# An antibody Fv at an arginine-rich site on an alpha/beta fold hydrolase

Target, a *Sphaerobacter thermophilus* alpha/beta fold hydrolase (possibly one domain): MGHYTQFFTTPDGIRIAYATLGQGLPLIYVPPFLSHLTLKWESPWFRSLNEALAAHFTLIRYDRYGCGLSDRNRTDFSYDVDVRILAALVDHLRLRRFALLGISDGGPVAVHYAVQHPRRVSHLLLYSFNCKAWDPTPTVELLLQLMRADWRVGVNGR

Starting Fv, heavy and light chains: VH: EVQLVESGGGLVQPGGSLRLSCAASGFSISDVDMHWVRQAPGKGLEWVASIYAYSDDTSYADSVKGRFTISADTSKNTAYLQMNSLRAEDTAVYYCARDSDDPEIEDFIEYWGQGTLVTVSS VL: DIQMTQSPSSLSASVGDRVTITCRASQSVYIMLAWYQQKPGKAPKLLIYSATNLLSGVPSRFSGSRSGTDFTLTISSLQPEDFATYYCQQSNFYPETFGQGTKVEIK

This is the structural model for those sequences.
Amino acid sequence: MGHYTQFFTTPDGIRIAYATLGQGLPLIYVPPFLSHLTLKWESPWFRSLNEALAAHFTLIRYDRYGCGLSDRNRTDFSYDVDVRILAALVDHLRLRRFALLGISDGGPVAVHYAVQHPRRVSHLLLYSFNCKAWDPTPTVELLLQLMRADWRVGVNGR
Amino acid sequence: EVQLVESGGGLVQPGGSLRLSCAASGFSISDVDMHWVRQAPGKGLEWVASIYAYSDDTSYADSVKGRFTISADTSKNTAYLQMNSLRAEDTAVYYCARDSDDPEIEDFIEYWGQGTLVTVSS
Amino acid sequence: DIQMTQSPSSLSASVGDRVTITCRASQSVYIMLAWYQQKPGKAPKLLIYSATNLLSGVPSRFSGSRSGTDFTLTISSLQPEDFATYYCQQSNFYPETFGQGTKVEIK
């Protein structure tokens, strides 16, 4: 776990934790905010999803400002801040173009980024899902089919 | 019908400044990534800078960061390269270029101007 | 920065020869690699995009292949107009980077 976790500091001095796994098209996972991380549904399914995605993408995950291993001193909770943090991560990784996957309330951050930087986002994927299923493999396979077709798709939870 | 015409090259002393222009026609410069790519005499190609004018997204090679500024004036359909603190190693033909607008090719440079020579010499 | 190492730096060949030029990326650039041809005094010309795809209008004797971080441009039967310098370029990361070039000369 901690071996693949890395950190960088934004131009604003905010320390952000991230992790990279796999090879392929860069895909940035924009996670739900902390209050949703306490939901019991995400833990084992989330790991399976990450592993399935990393089999086909360079999967990039991060903790949002105020969450997890990132700095916790947040006082401005506007989406503008979240978009700046995402942009800083993109610049730190030197990514030219990449796919964005927005999960739950990570979706608005992904959408706002894509509107502001439309040339940088190759695919915008928005998932609103219910973690009642224990195996995310069918969802990842659907995502892969959509990415191979090079379509933009908003997908509601199955 | 895509045309890119560079201008503003010339002889300049070390430490001097120059501004290159790239007049574009046949497309809107706000729709694609625009690039500057240079080639020193007898040498290979070096990417210098890119801009996506719609969102003002810019990127620079490390060798020019802090000294060069890429910009665009969409009302004149013209991209610019402001070159400050010029050094002898900046001597090159500077090409204006753009990405393809074909969705299958759009991440790759397809169209190039004729180039403009910049010579930095005492 | 991603280093793009071309091999060879130059080669001599005759019309009709099969020519192979390689390009190695210092880390994975996925399929975001292009091949350009440049003749003296001219701007580069795009030949191959996305590592393997031939641009419309480019002769079918040109082909590209990828194995991991190793990329190959092949000219199956060299023609007089193919004597030029060839460059690879990765466009997956900023800064975008070119190989140093491979000059193909008449033997």

The site centers on a target loop, Arg94–Leu95–Arg96–Arg97, flanked by helical Pro118, Arg119 and Arg120 and by Gly24, Leu25 and Pro26. Heavy-chain carboxylates meet the arginines, while light CDR-L3 follows the loop backbone. Numbering runs sequentially along each chain. All structures, and all verdicts on whether binding rises, falls or holds, are computed rather than measured.

## Variant 1

Light p.Asn92Trp gives a large predicted loss. In the starting design, this CDR-L3 asparagine makes a backbone-to-backbone hydrogen bond with target Arg96. With tryptophan, no reliable complex emerges; the indole may be too bulky here.

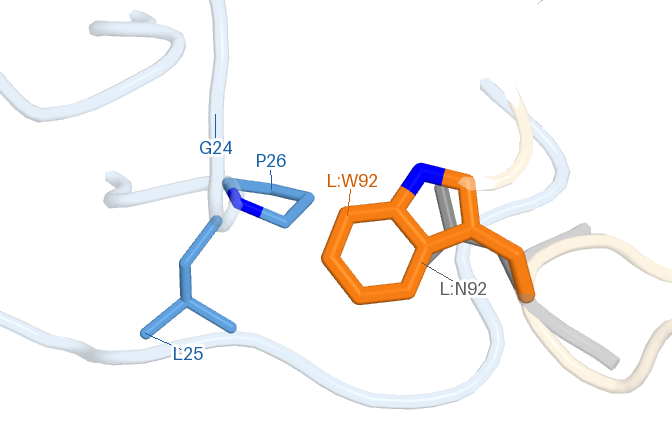
Light p.Asn92Trp near target Gly24, Leu25 and Pro26, with the old side chain gray, the new orange and the target blue. Here and below, any dashes link polar atoms that lie close in one sampled model; the text goes by what most predictions agree on, which may be fewer bonds.

## Variant 2

Heavy p.Ser55Tyr with heavy p.Asp107Glu is computed to be strongly unfavorable. Ser55 in CDR-H2 only grazes target Gln116 and Pro118, whereas Asp107 in CDR-H3 forms salt bridges with target Arg96 and Arg97. A longer acid could disturb that geometry, but the modelled complex is too uncertain to implicate either mutation.

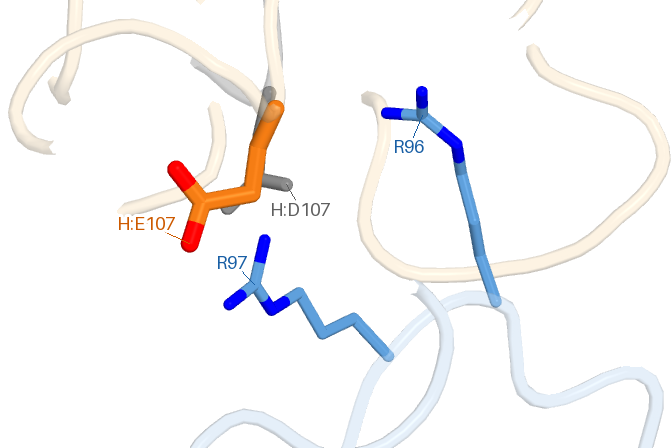
Heavy p.Asp107Glu with target Arg96 and Arg97.

## Variant 3

Heavy p.Glu106Ile with light p.Ser28Pro is predicted to be neutral, and the current lead stays. In CDR-H3, isoleucine trades salt bridges to target Arg97 and Arg119 for packing against Arg119, suggesting that this charge is dispensable. Light residue 28, in CDR-L1, merely brushes target Gln23 either way.

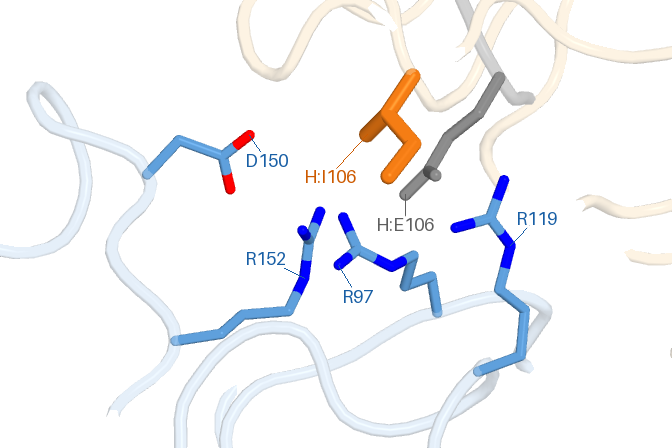
Heavy p.Glu106Ile with target Arg97, Arg119, Asp150 and Arg152.

## Variant 4

Heavy p.Glu106Asn with light p.Tyr94Asp is less likely to bind, by the model. Heavy Asn106 loses the salt bridges and scarcely reaches target Arg97. Light Asp94, in CDR-L3, retains backbone bonding to target Arg94 and packing on Arg96, but lacks the tyrosine's packing on Arg120. Either mutation could be responsible.

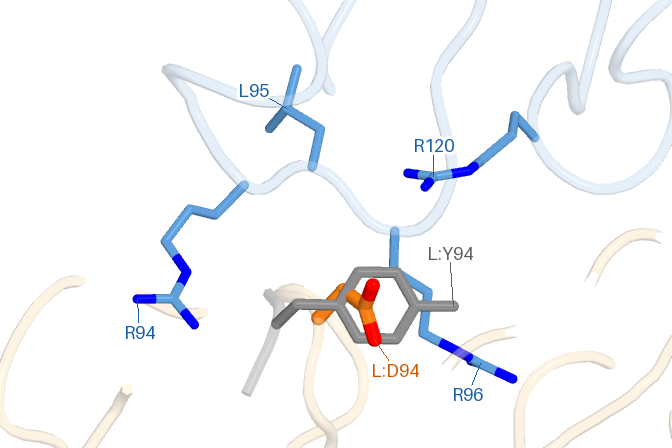
Light p.Tyr94Asp with target Arg94, Leu95, Arg96 and Arg120.

## Variant 5

Light p.Asn92Asp is predicted to be deleterious. Its backbone bond to target Arg96 survives, but heavy Asp107 loses its salt bridge to that arginine and light Ser91 stops packing against it. Even in this basic site, a carboxylate may be poorly placed beside nonpolar target Pro26.

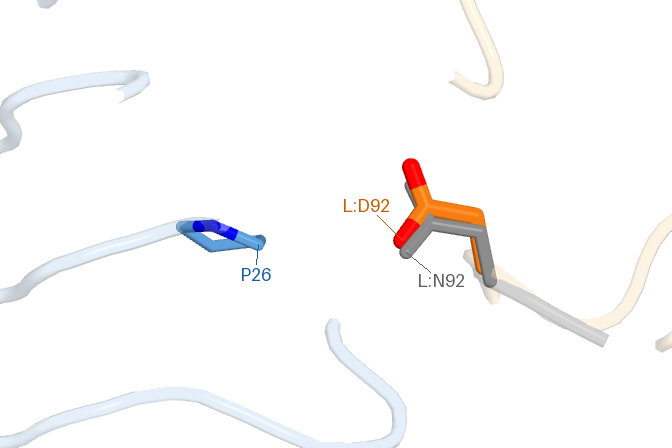
Light p.Asn92Asp beside target Pro26.

## Variant 6

Light p.Met32Gln leaves predicted binding about unchanged and is not retained. Neither CDR-L1 side chain touches the target consistently, which may explain the tolerance, although hydrogen bonds from heavy Glu106 and light Ser91 lapse.

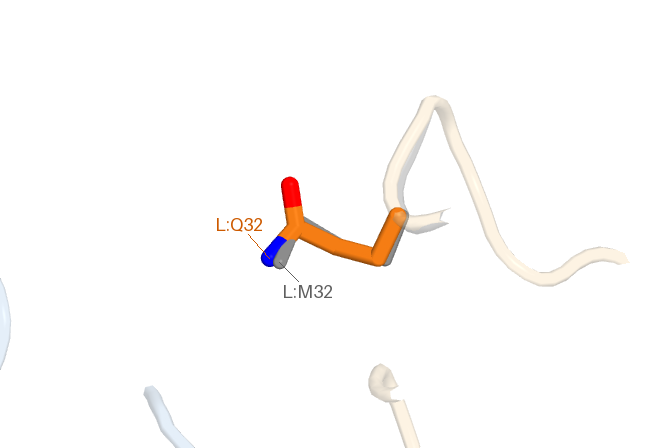
Light p.Met32Gln, with no target residue near enough to draw.

## Variant 7

Light p.Tyr94Asp, now alone, gives a predicted loss. Aspartate keeps the contacts with target Arg94 and Arg96 and replaces packing on Arg120 with a salt bridge. The ion pair may not repay the cost of desolvating a carboxylate and surrendering nonpolar surface.

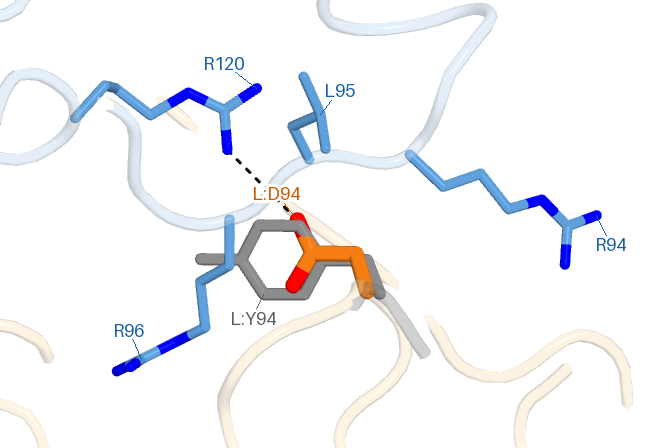
Light p.Tyr94Asp among target Arg94, Leu95, Arg96 and Arg120.

## Variant 8

Light p.Ser91Thr with light p.Tyr94Leu is computed to be favorable and becomes the current lead. Thr91, in CDR-L3, preserves serine's backbone hydrogen bond and packing with target Arg96. Leu94 keeps the backbone bond to target Arg94 and packs on Arg96, though no longer on Arg120.

Heavy Asp107 gains packing on target Arg96, while heavy Asp33 and Asp99 lose their salt bridges to it. A snugger nonpolar fit around the arginine is plausible, but neither mutation can be credited alone.

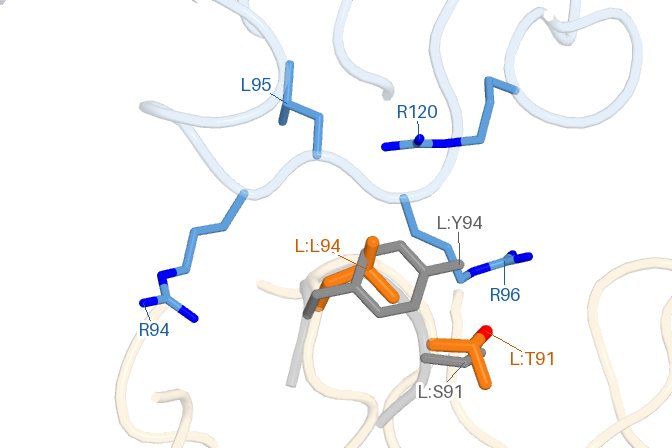
Light p.Tyr94Leu and p.Ser91Thr with target Arg94, Leu95, Arg96 and Arg120.

## Variant 9

Light p.Asn92Leu brings a large predicted gain and joins the current lead. Asparagine offered only a backbone bond to target Arg96. Leucine keeps it, adds another to Arg97, and packs against Pro26 and Arg97. Light Met32 and heavy Asp107 also gain packing on Arg97.

Leucine seems to suit the nonpolar surface formed by the proline ring and arginine's aliphatic stem. It has neither aspartate's charge nor tryptophan's bulk, although those were tested in the starting background.

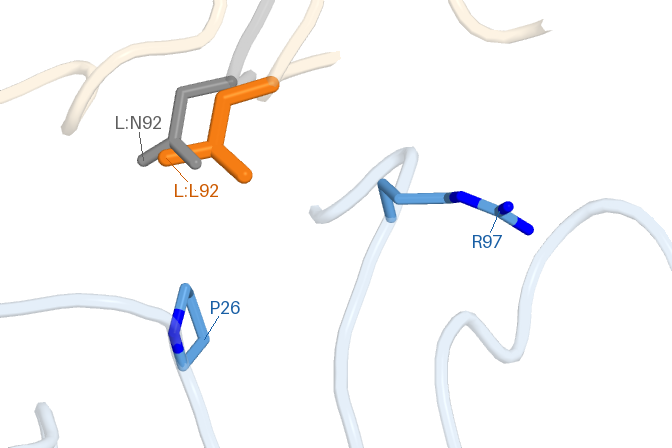
Light p.Asn92Leu with target Pro26 and Arg97.

## Variant 10

Heavy p.Tyr52Trp with light p.Phe93Leu is far less likely to bind, by the model. Heavy Trp52, in CDR-H2, still packs on target Pro118 and Arg119, and light Leu93, in CDR-L3, on target Leu95. However, the Fv shifts, and light Leu92 and Met32 lose contact with target Arg97. Either size change might displace it.

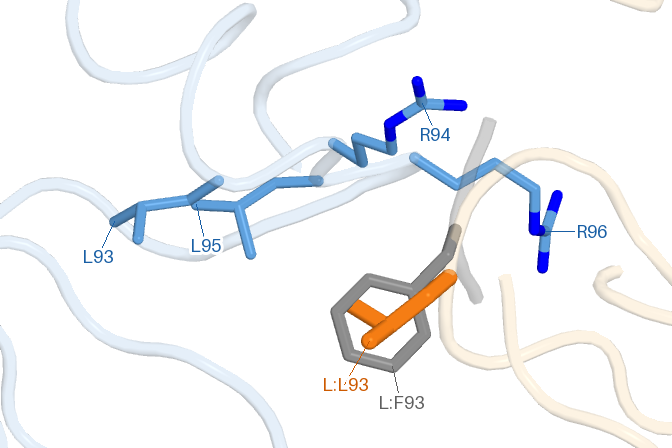
Light p.Phe93Leu with target Leu93, Arg94, Leu95 and Arg96.

## Variant 11

Heavy p.Tyr52Ser with light p.Thr91Gln is computed to be unfavorable. Heavy Ser52 reaches target Arg119 but loses the tyrosine's packing on Pro118. Light Gln91 keeps the backbone bond to target Arg96, yet heavy Asp107 loses its packing and salt bridge there. Both the missing ring and the longer glutamine could contribute.

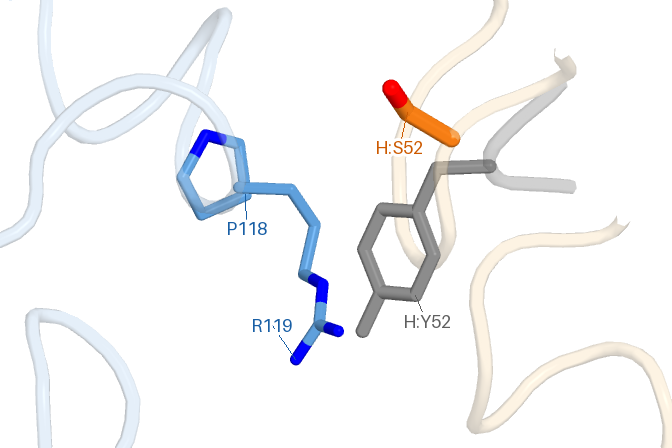
Heavy p.Tyr52Ser with target Pro118 and Arg119.

## Variant 12

For light p.Met32Leu with light p.Thr91Ser, the prediction is neutral, so the current lead stands. Leu32 packs on target Arg97 as methionine does, and Ser91 maintains the backbone bond to Arg96. Threonine therefore appears nonessential, hinting that light Leu94 mattered more in variant 8, though the accompanying mutation prevents a clean comparison.

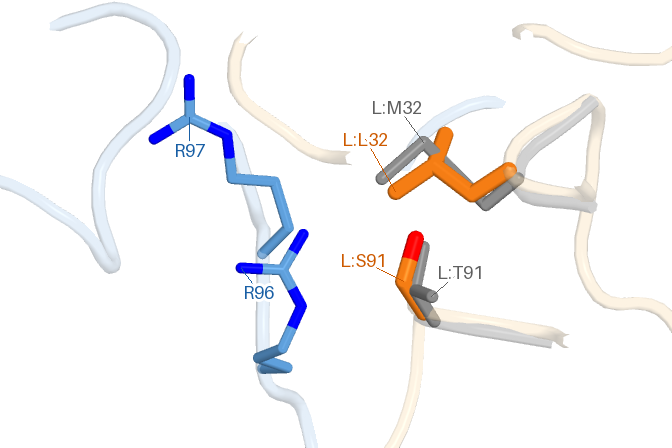
Light p.Met32Leu and p.Thr91Ser with target Arg96 and Arg97.

## Variant 13

Light p.Phe93Arg is predicted to be strongly deleterious. Arginine exchanges packing on target Leu95 for a hydrogen bond to the backbone of target Leu93. Light Leu92 also loses its backbone bond to target Arg97. The phenyl ring may brace CDR-L3 in a way that a flexible cation cannot.

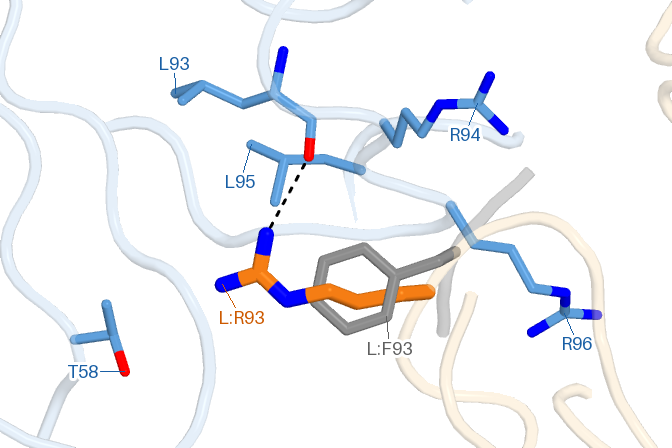
Light p.Phe93Arg with target Thr58, Leu93, Arg94, Leu95 and Arg96.

## Variant 14

Heavy p.Ser55His with light p.Tyr30Val yields a predicted loss. Heavy His55 turns a glancing contact into packing on target Gln116 and Pro118 and a hydrogen bond to the Val115 backbone. Light Val30, in CDR-L1, packs on target Gly24 and Leu25 as tyrosine does. These contacts do not explain the result, but light Leu92 again loses its backbone bond to target Arg97.

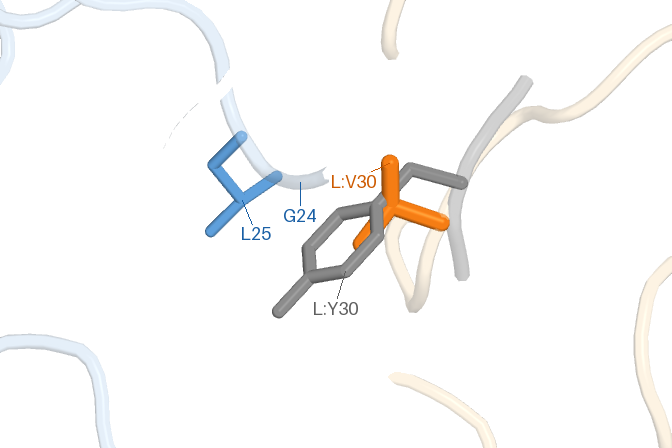
Light p.Tyr30Val with target Gly24 and Leu25.

## Variant 15

Heavy p.Asp31Glu with light p.Thr91Ile is less likely to bind, by the model. Either acid at heavy position 31, in CDR-H1, only skims target Arg119. Light Ile91 loses the backbone bond to target Arg96, and light Leu92 loses its bond to Arg97. Isoleucine is the likelier cause, perhaps by crowding the loop, but it is not tested alone.

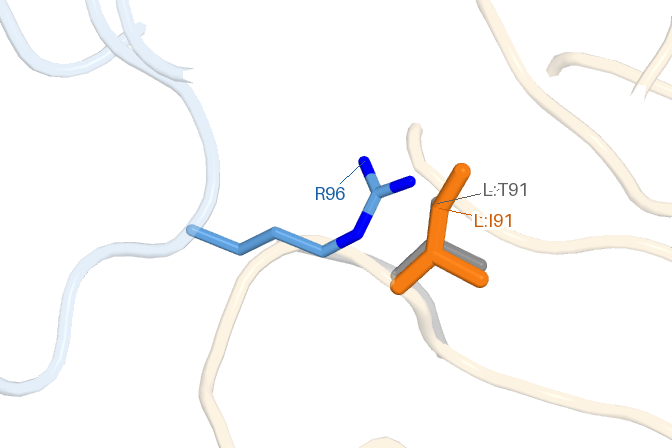
Light p.Thr91Ile beside target Arg96.

## Variant 16

Light p.Phe93Val produces a large predicted loss. Valine no longer packs on target Leu95 and only grazes Arg94 and Arg96. The bond from light Leu92 to target Arg97 disappears, and new salt bridges to Arg96 evidently do not compensate. Alongside the arginine and leucine variants, this suggests that position 93 needs phenylalanine's reach and shape as well as its hydrophobicity.

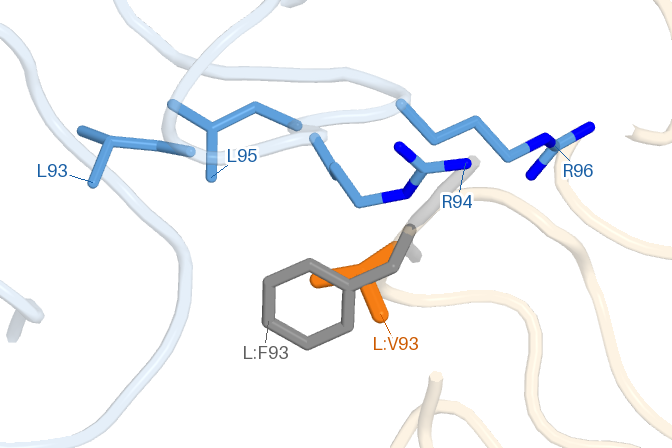
Light p.Phe93Val with target Leu93, Arg94, Leu95 and Arg96.

## What this target wants from a binder

The best design is variant 9, carrying light p.Ser91Thr, p.Asn92Leu and p.Tyr94Leu. It is predicted to bind far better than the starting Fv, with a confidently modelled interface.

Final sequence: VH: EVQLVESGGGLVQPGGSLRLSCAASGFSISDVDMHWVRQAPGKGLEWVASIYAYSDDTSYADSVKGRFTISADTSKNTAYLQMNSLRAEDTAVYYCARDSDDPEIEDFIEYWGQGTLVTVSS VL: DIQMTQSPSSLSASVGDRVTITCRASQSVYIMLAWYQQKPGKAPKLLIYSATNLLSGVPSRFSGSRSGTDFTLTISSLQPEDFATYYCQQTLFLPETFGQGTKVEIK

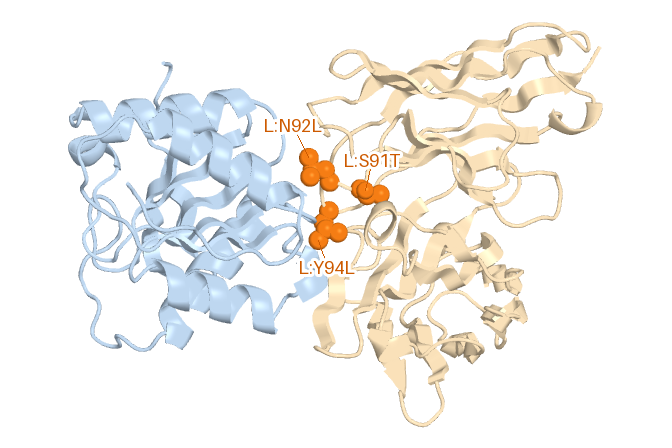
The final complex, with the target pale blue, the binder pale orange and side chains that differ from the start as orange spheres.

The predictions favor a CDR-L3 that hydrogen-bonds along the backbone of the target's Arg94–Arg97 loop and covers it with well-sized nonpolar side chains. The clearest preferences are light Leu92 against target Pro26 and Arg97, and light Phe93 against target Leu95. Leucine suits light position 94, small serine or threonine suits 91, and methionine or leucine at 32 can pack on target Arg97.

Around this core, the modelled interface pairs heavy Asp107 with target Arg96 and Arg97, and heavy Asp33 and Asp99 with Arg119; heavy Glu106 appears more replaceable. Heavy Tyr52, light Tyr30 and heavy Asp107 are worth keeping, though each is only changed alongside another residue.

The predictions disfavor aspartate at light 92 or 94, tryptophan at 92, smaller or charged replacements for Phe93 and, less certainly, larger side chains at 91. Despite the site's many arginines, close packing and backbone pairing appear to matter more than extra salt bridges.